Side-chain chemistry of a minibinder against Lactococcus ORF44

The site on ORF44, a protein from Lactococcus, mixes exposed hydrophobic side chains with charged groups and open backbone. An 89-residue helical minibinder has to cover the greasy parts without depriving the polar ones of water or a hydrogen-bond partner. All structures and outcomes here are computed rather than measured, so every effect on binding is a prediction.

Target sequence: MRIIQGIHINGTDKKKRYWKVPERLETLRIKKGDEVIVKTPEEFSRVKVTKVISSKNDVIKWKGGQLQVKQEILTTVSQEIDRKFIAKKD

Starting binder: SKELRDLKQLLRVLKLLKNAKSKEEGVTVFIGILANFQPLVPKFASDLSPANKAFVKWVDGKISEKEFKKEVGKAIKFVKREIKKAEAQ

In silico complex, binder last:
């Protein structure tokens, strides 16, 4: 039950956005500075993790309200590199 | 050079993307591109962005496979030109 805060690496804006970590990825270590892959309506994108937040209900709270995070990361860059290109070198 | 090797591998993977037999196979390939070719993706963002956008539209059912493959073909031609440039250096 983790939410990541991140910034699109290849985008022009530096707006921090939020994605939840789906259950299938809950065993992965994800920390600030790691990179994840997401899908938006316009593109597949690489996001740098700026913060990892524990949440019981996929909710981010702040002084003026809360947000239920529905979008998920697809995978981490580390997981994808380990799975695809390292295995092919063998 | 490292960039030349990466460009050649990106070309190979773009051909796999163009020939993907399903949207699921295509997603797997495209995630690999983003994970493994990060220095090239931002460097050539304007030249590769149309293929990224077309891929998302195809996955979402908004354009045909033929339209998607046409855009990937343009990215392939672009990468081939960059390979020629890198080999000439």
């Amino acid at each position: 039950m983790r939410i990541i805060q991140g910034i699109h690496i290849n985008g022009t804006d530096k707006k921090k956005r939020y994605w939840k970590v789906p259950e299938r990825l809950e065993t992965l270590r994800i920390k600030k500075g790691d990179e994840v892959i997401v899908k938006t309506p316009e593109e597949f994108s690489r996001v740098k993790v700026t913060k990892v937040i524990s949440s019981k209900n996929d909710v981010i709270k702040w002084k003026g309200g809360q947000l239920q995070v529905k979008q998920e990361i697809l995978t981490t860059v580390s997981q994808e590199i380990d799975r695809k290109f390292i295995a092919k070198k063998d | 050079s490292k960039e030349l090797r990466d460009l050649k591998q990106l070309l190979r993977v773009l051909k796999l993307l163009k020939n993907a037999k399903s949207k699921e196979e295509g997603v797997t390939v495209f995630i690999g591109i983003l994970a493994n070719f990060q220095p090239l993706v931002p460097k050539f963002a304007s030249d590769l962005s149309p293929a990224n956008k077309a891929f998302v539209k195809w996955v979402d059912g908004k354009i045909s496979e033929k339209e998607f493959k046409k855009e990937v073909g343009k990215a392939i031609k672009f990468v081939k030109r960059e390979i020629k440039k890198a080999e000439a250096q």

The binder meets the site mainly with its second helix. Its V27, F30, L34, F55 and V56 gather around target F44, its N52 hydrogen-bonds to the backbone of that residue, and its D60 forms a salt bridge with target K39. Mutations are always in the binder, and each design is compared with its parent, the best design so far.

In the presence of G32D, predicted binding appears diminished. The glycine only grazes target E80 and F85, and the variant has no reliable placement on the target. A carboxylate here may be both crowded and repelled by E80.

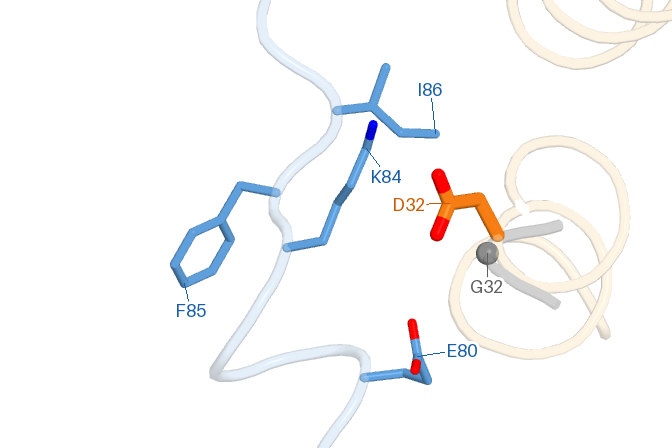
G32D near target E80, K84, F85 and I86, with the old side chain in gray, the new in orange and target residues in blue. Dashes in these pictures mark polar contacts in a single prediction; a bond that most other predictions lack is treated as absent in the text.

Under V56R, the computed affinity moves downward. Valine rests against the target stretch from P41 to F44, whereas the arginine variant cannot be positioned with confidence. Despite the acidic residues nearby, a long charged chain probably fits this spot poorly.

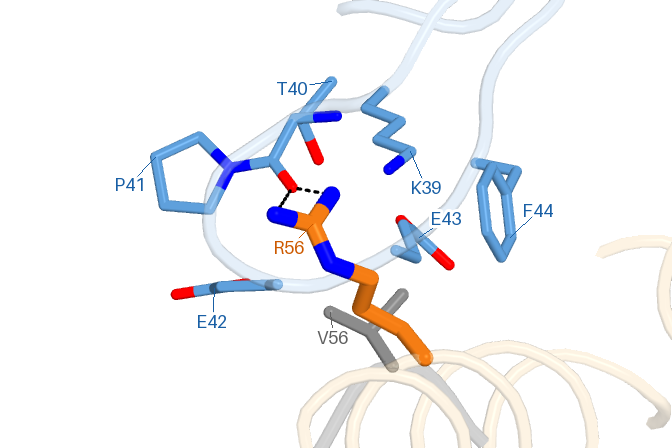
V56R beside target residues K39 through F44.

With A35S and N36L, the binder is expected to bind less tightly. Binder A35 touches target E80 and makes a backbone hydrogen bond to target R46, while binder N36 lies against target F85. The new arrangement is uncertain, and neither mutation can be blamed alone. The starting binder remains the parent.

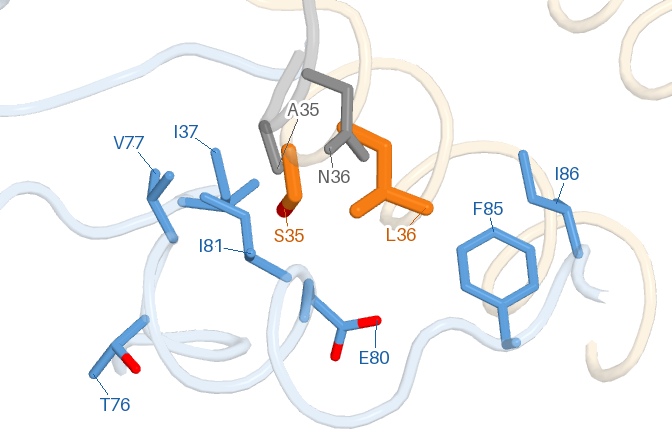
A35S and N36L among target I37, E80, I81 and F85.

Predicted affinity for the T28S and A45Y variant goes up. Position 28 stays in marginal contact with target E80 and R83. At position 45, alanine has no lasting contact, but tyrosine reaches target N10 and G11 and hydrogen-bonds to target E43. Its ring and hydroxyl plausibly explain the gain, although the mutations are not tested separately. Both carry forward in the new parent.

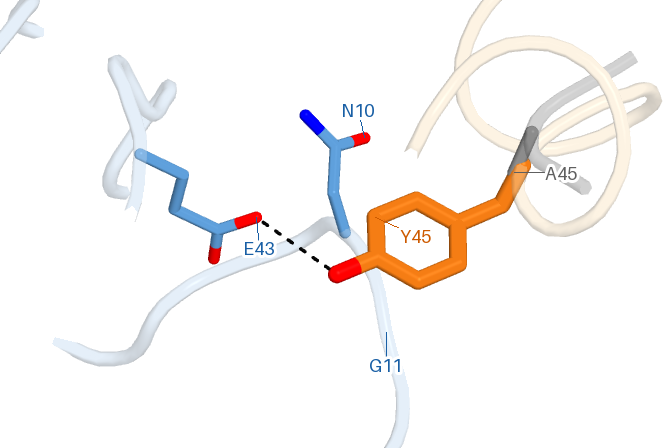
A45Y with target N10, G11 and E43.

With N52L and V59S in place, the binder is predicted to fall far behind the parent. Binder N52 contacts target E43 and F44 and bonds to the F44 backbone, while binder V59 only brushes target K39. No dependable complex emerges. Leucine's side chain cannot hydrogen-bond, a likely cost, though the serine may contribute.

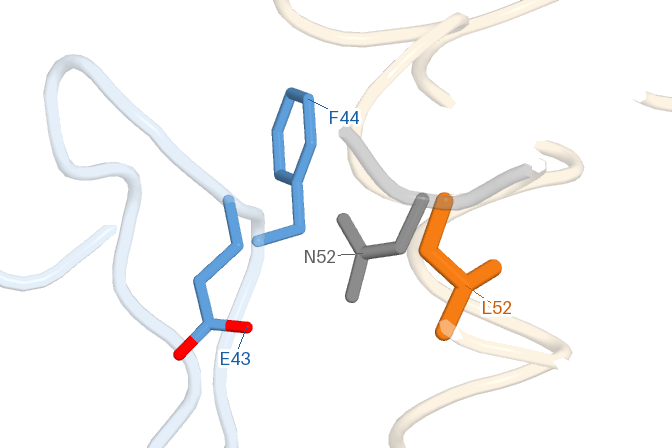
N52L near target E43 and F44, with the variant laid onto the parent's pose.

In the presence of V56G, modelled binding appears weaker. Valine's packing along target P41 to F44 gives way to faint contact with target K39 and F44. Elsewhere, binder V13 meets target I86, and binder S28 and N52 gain hydrogen bonds to target R83 and E43, respectively. These additions apparently do not make up for the missing side chain.

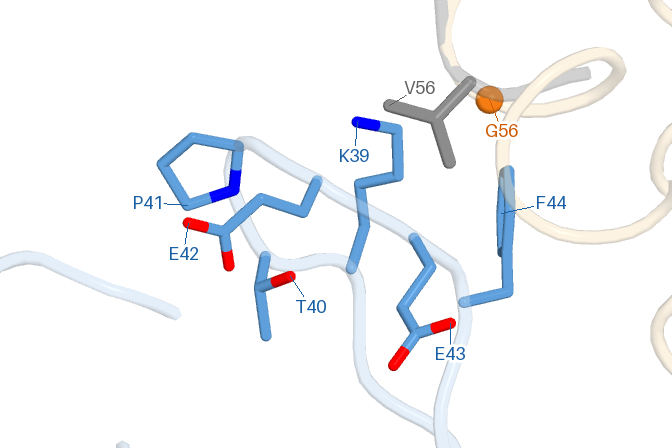
V56G beside target residues K39 through F44.

Under N36L and V56I, predicted affinity moves sharply downward. In this parent, N36 only skims target I81 and K84, while V56 sits against target P41 to F44. The variant's placement is unresolved. Isoleucine may overfill the valine's space, but the leucine could also be responsible.

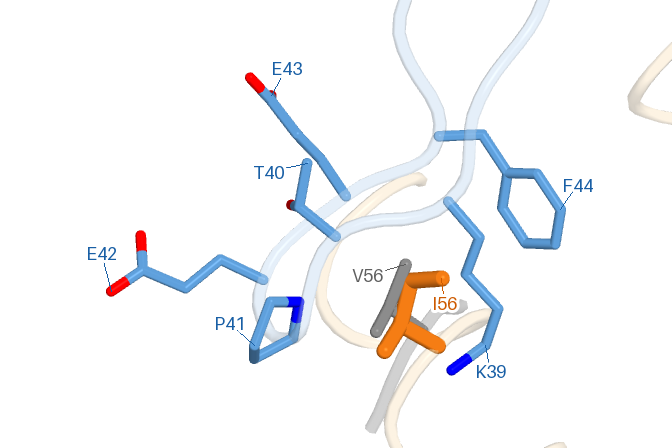
V56I alongside the target stretch from K39 to F44.

With V41D, the binder is expected to bind much less tightly. Valine lightly touches target N10, aspartate finds no steady partner, and binder Y45 loses its contact with target G11. These small changes hardly explain so large a drop, though aspartate may also unsettle the helix.

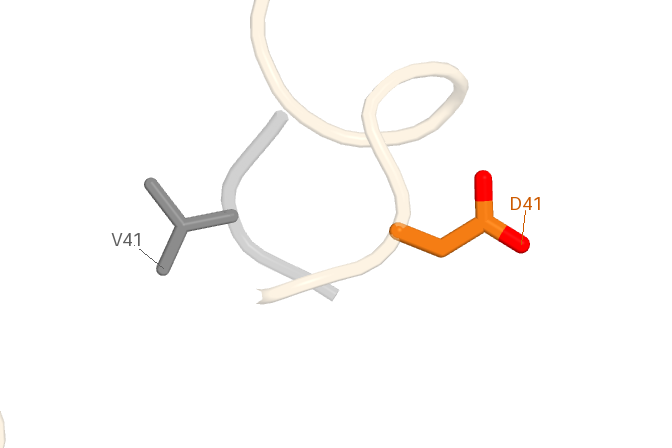
V41D with the parent laid onto the new pose and no target residue close enough to draw.

Predicted affinity for the I31K and L34F variant goes down steeply. Binder I31 nestles against target I37, L74 and E80, and binder L34 against target I37, F44 and S45. The variant yields no trustworthy geometry. Adding both a charge and a bulky ring probably disrupts this largely hydrophobic patch.

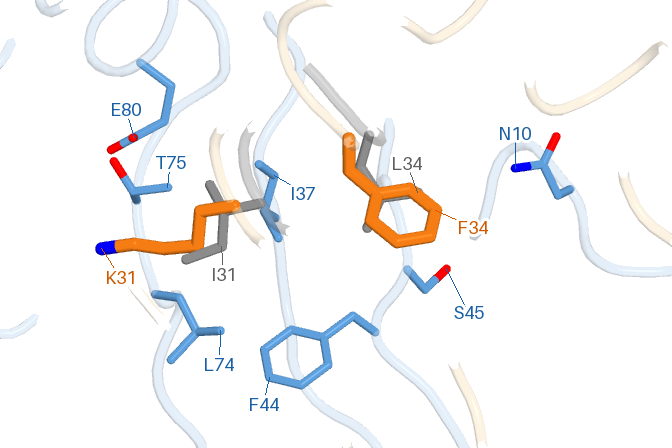
I31K and L34F among target I37, F44, S45, L74 and E80.

With F30Y and D60E in place, the binder is predicted to underperform the parent by a wide margin. Binder F30 leans on target F44, and binder D60 pairs with target K39. Both changes are conservative, yet the binding mode becomes uncertain. The added hydroxyl, the longer acid or both may be poorly accommodated.

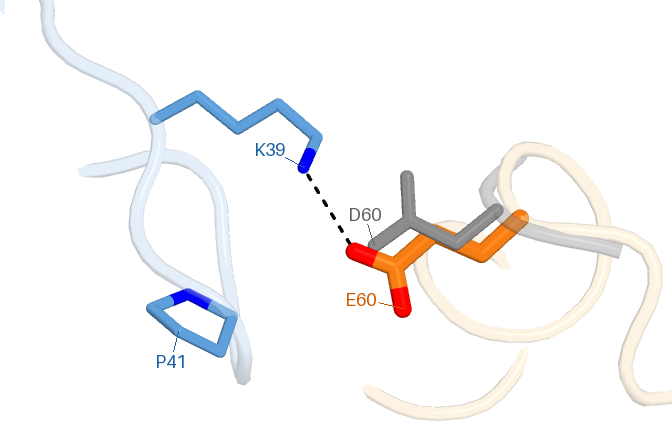
D60E near target K39 and P41.

In the presence of N36Y, V41L and F55W, computed binding appears greatly diminished. Binder N36 and V41 lie at the fringe of the interface, while binder F55 contacts target F44. All three side chains grow, so crowding is plausible, but without a reliable structure the cause stays open.

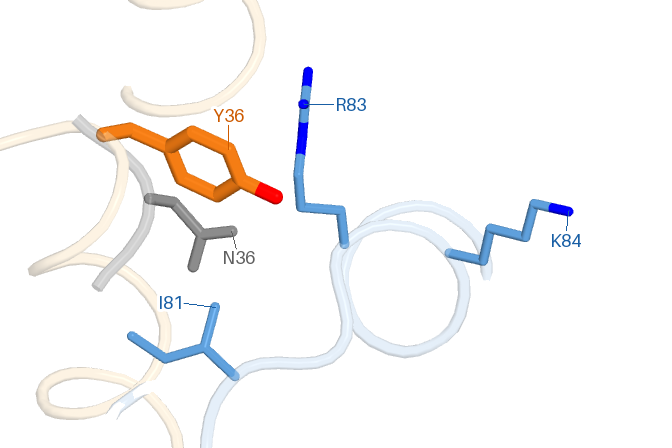
N36Y near target I81, R83 and K84.

Under A35D and Q38I, the modelled affinity moves far downward. Binder A35 lies against target E80, and binder Q38 both rests on and hydrogen-bonds to target R46. The new contacts cannot be assigned. Aspartate may repel E80, and isoleucine lacks the amide that suits arginine.

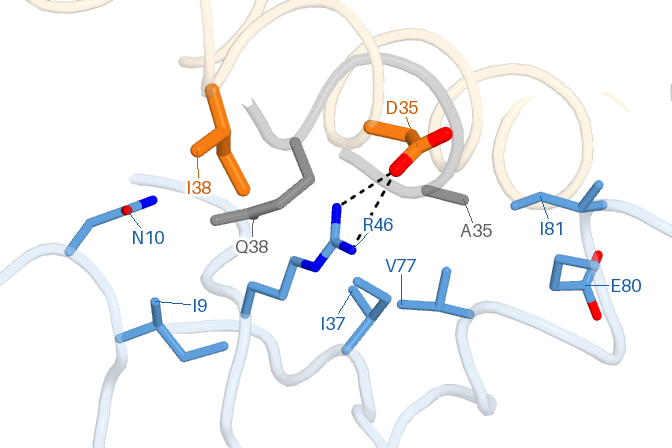
A35D and Q38I among target N10, I37, R46 and E80.

With L34R, the binder is expected to bind far less tightly. Leucine fits against target I37, F44 and S45 while its backbone bonds to target R46. The arginine variant finds no convincing placement, perhaps because it would bury a positive charge close to R46.

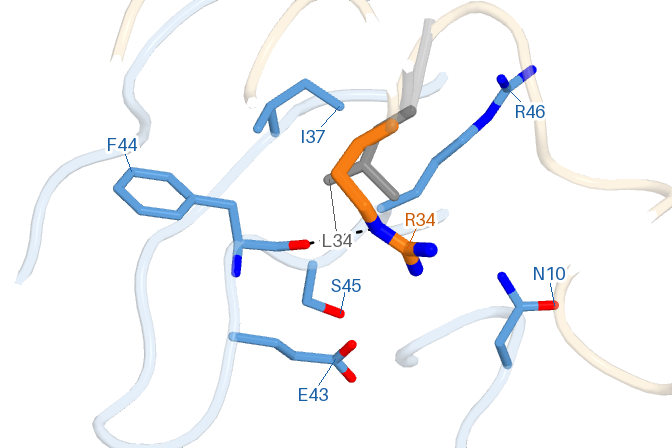
L34R with target I37, F44, S45 and R46.

Predicted affinity for the L34S and P42L variant goes down. Serine keeps the contact with target I37 and the backbone bond to target R46, but gives up target F44 and S45. Binder L42 presses on target N10, while binder Y45 loses target N10 and G11, and binder I31 loses target I37. Serine seems too small, and the new leucine may displace the tyrosine.

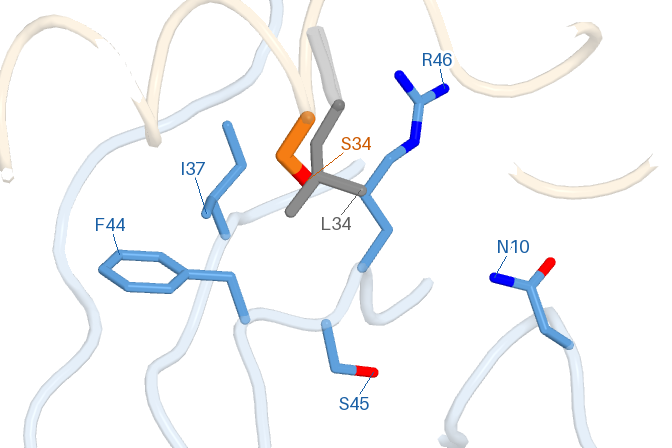
L34S with target I37, F44, S45 and R46.

With L34Y in place, the binder falls well short of the parent in predicted affinity. Tyrosine retains target F44, S45 and the backbone bond to R46 but loses target I37, and binder V56 comes away from target P41. The large loss suggests that leucine's shape matters as well as its hydrophobicity. The T28S and A45Y design is still the parent.

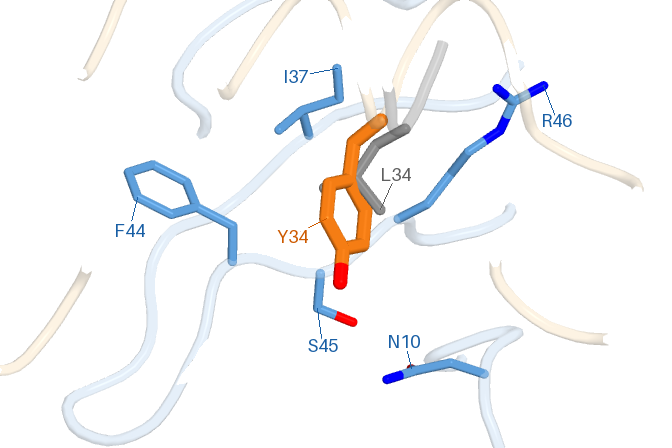
L34Y with target I37, F44, S45 and R46.

In the presence of P42G, predicted binding appears greatly enhanced. Like proline, glycine only grazes target N10, but binder Q38 gains a hydrogen bond to N10 and binder N36 now meets target I86. Removing a rigid proline from the helix may let neighbouring residues settle into better positions. This design becomes the parent.

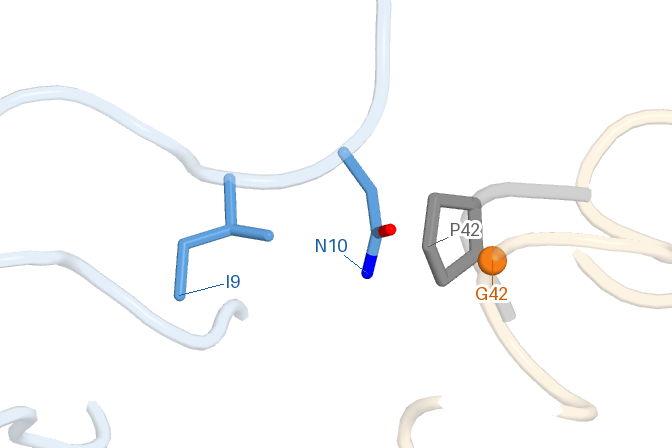
P42G near target I9 and N10.

Under L11A, F30Q and F55L, the computed affinity moves upward. Position 11, in the first helix, has no persistent target contact before or after. Binder Q30 and L55 both touch target F44, as the phenylalanines do in the parent, and binder N36 loses target I86. The contacts do not explain the gain, but they suggest that neither position needs an aromatic ring. All three mutations are kept.

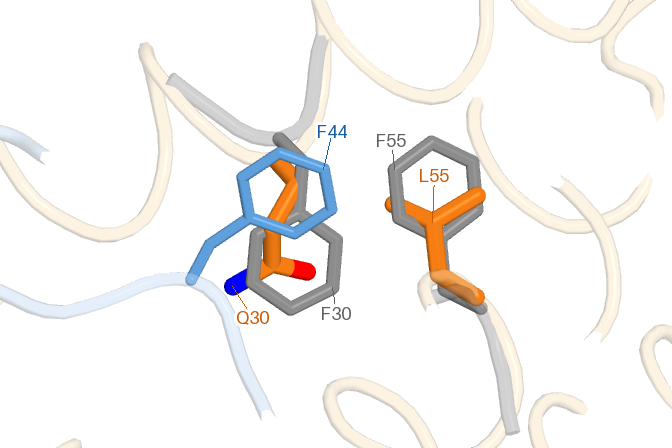
F30Q and F55L around target F44.

This design is the best overall, carrying L11A, T28S, F30Q, P42G, A45Y and F55L. It is predicted to bind far better than the starting binder, and its interface is modelled with confidence.

Final binder: SKELRDLKQLARVLKLLKNAKSKEEGVSVQIGILANFQPLVGKFYSDLSPANKALVKWVDGKISEKEFKKEVGKAIKFVKREIKKAEAQ

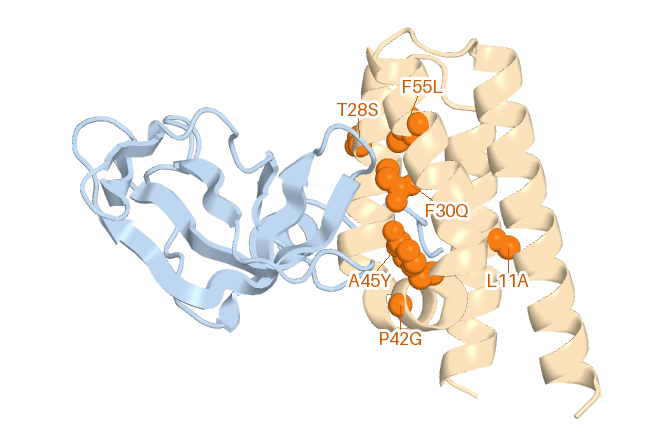
The whole final complex, with the target in pale blue, the binder in pale orange and side chains that differ from the start as orange spheres.

The predictions favor a binder that covers target I37, F44 and L74 with moderately sized aliphatic side chains. The evidence is clearest for leucine at binder position 34 and valine at 56, with V27, I31 and L55 completing the patch and glutamine accepted at 30. Around it, the favored design pairs binder Q38 with target N10 and R46, binder N52 with the target F44 backbone, and binder D60 with target K39. Tyrosine at 45 extends the interface to target N10, G11 and E43. Support for these polar positions comes from contacts and combined mutations, whereas the preference for glycine over proline at 42 is isolated directly.

The predictions disfavor aspartate at binder positions 32 and 41, arginine at 34 and 56, tyrosine at 34, and removal of the side chain at 56. Less directly, they argue against trading the amides at 38 and 52 for hydrophobic groups, or enlarging the rings at 30 and 55 that face target F44.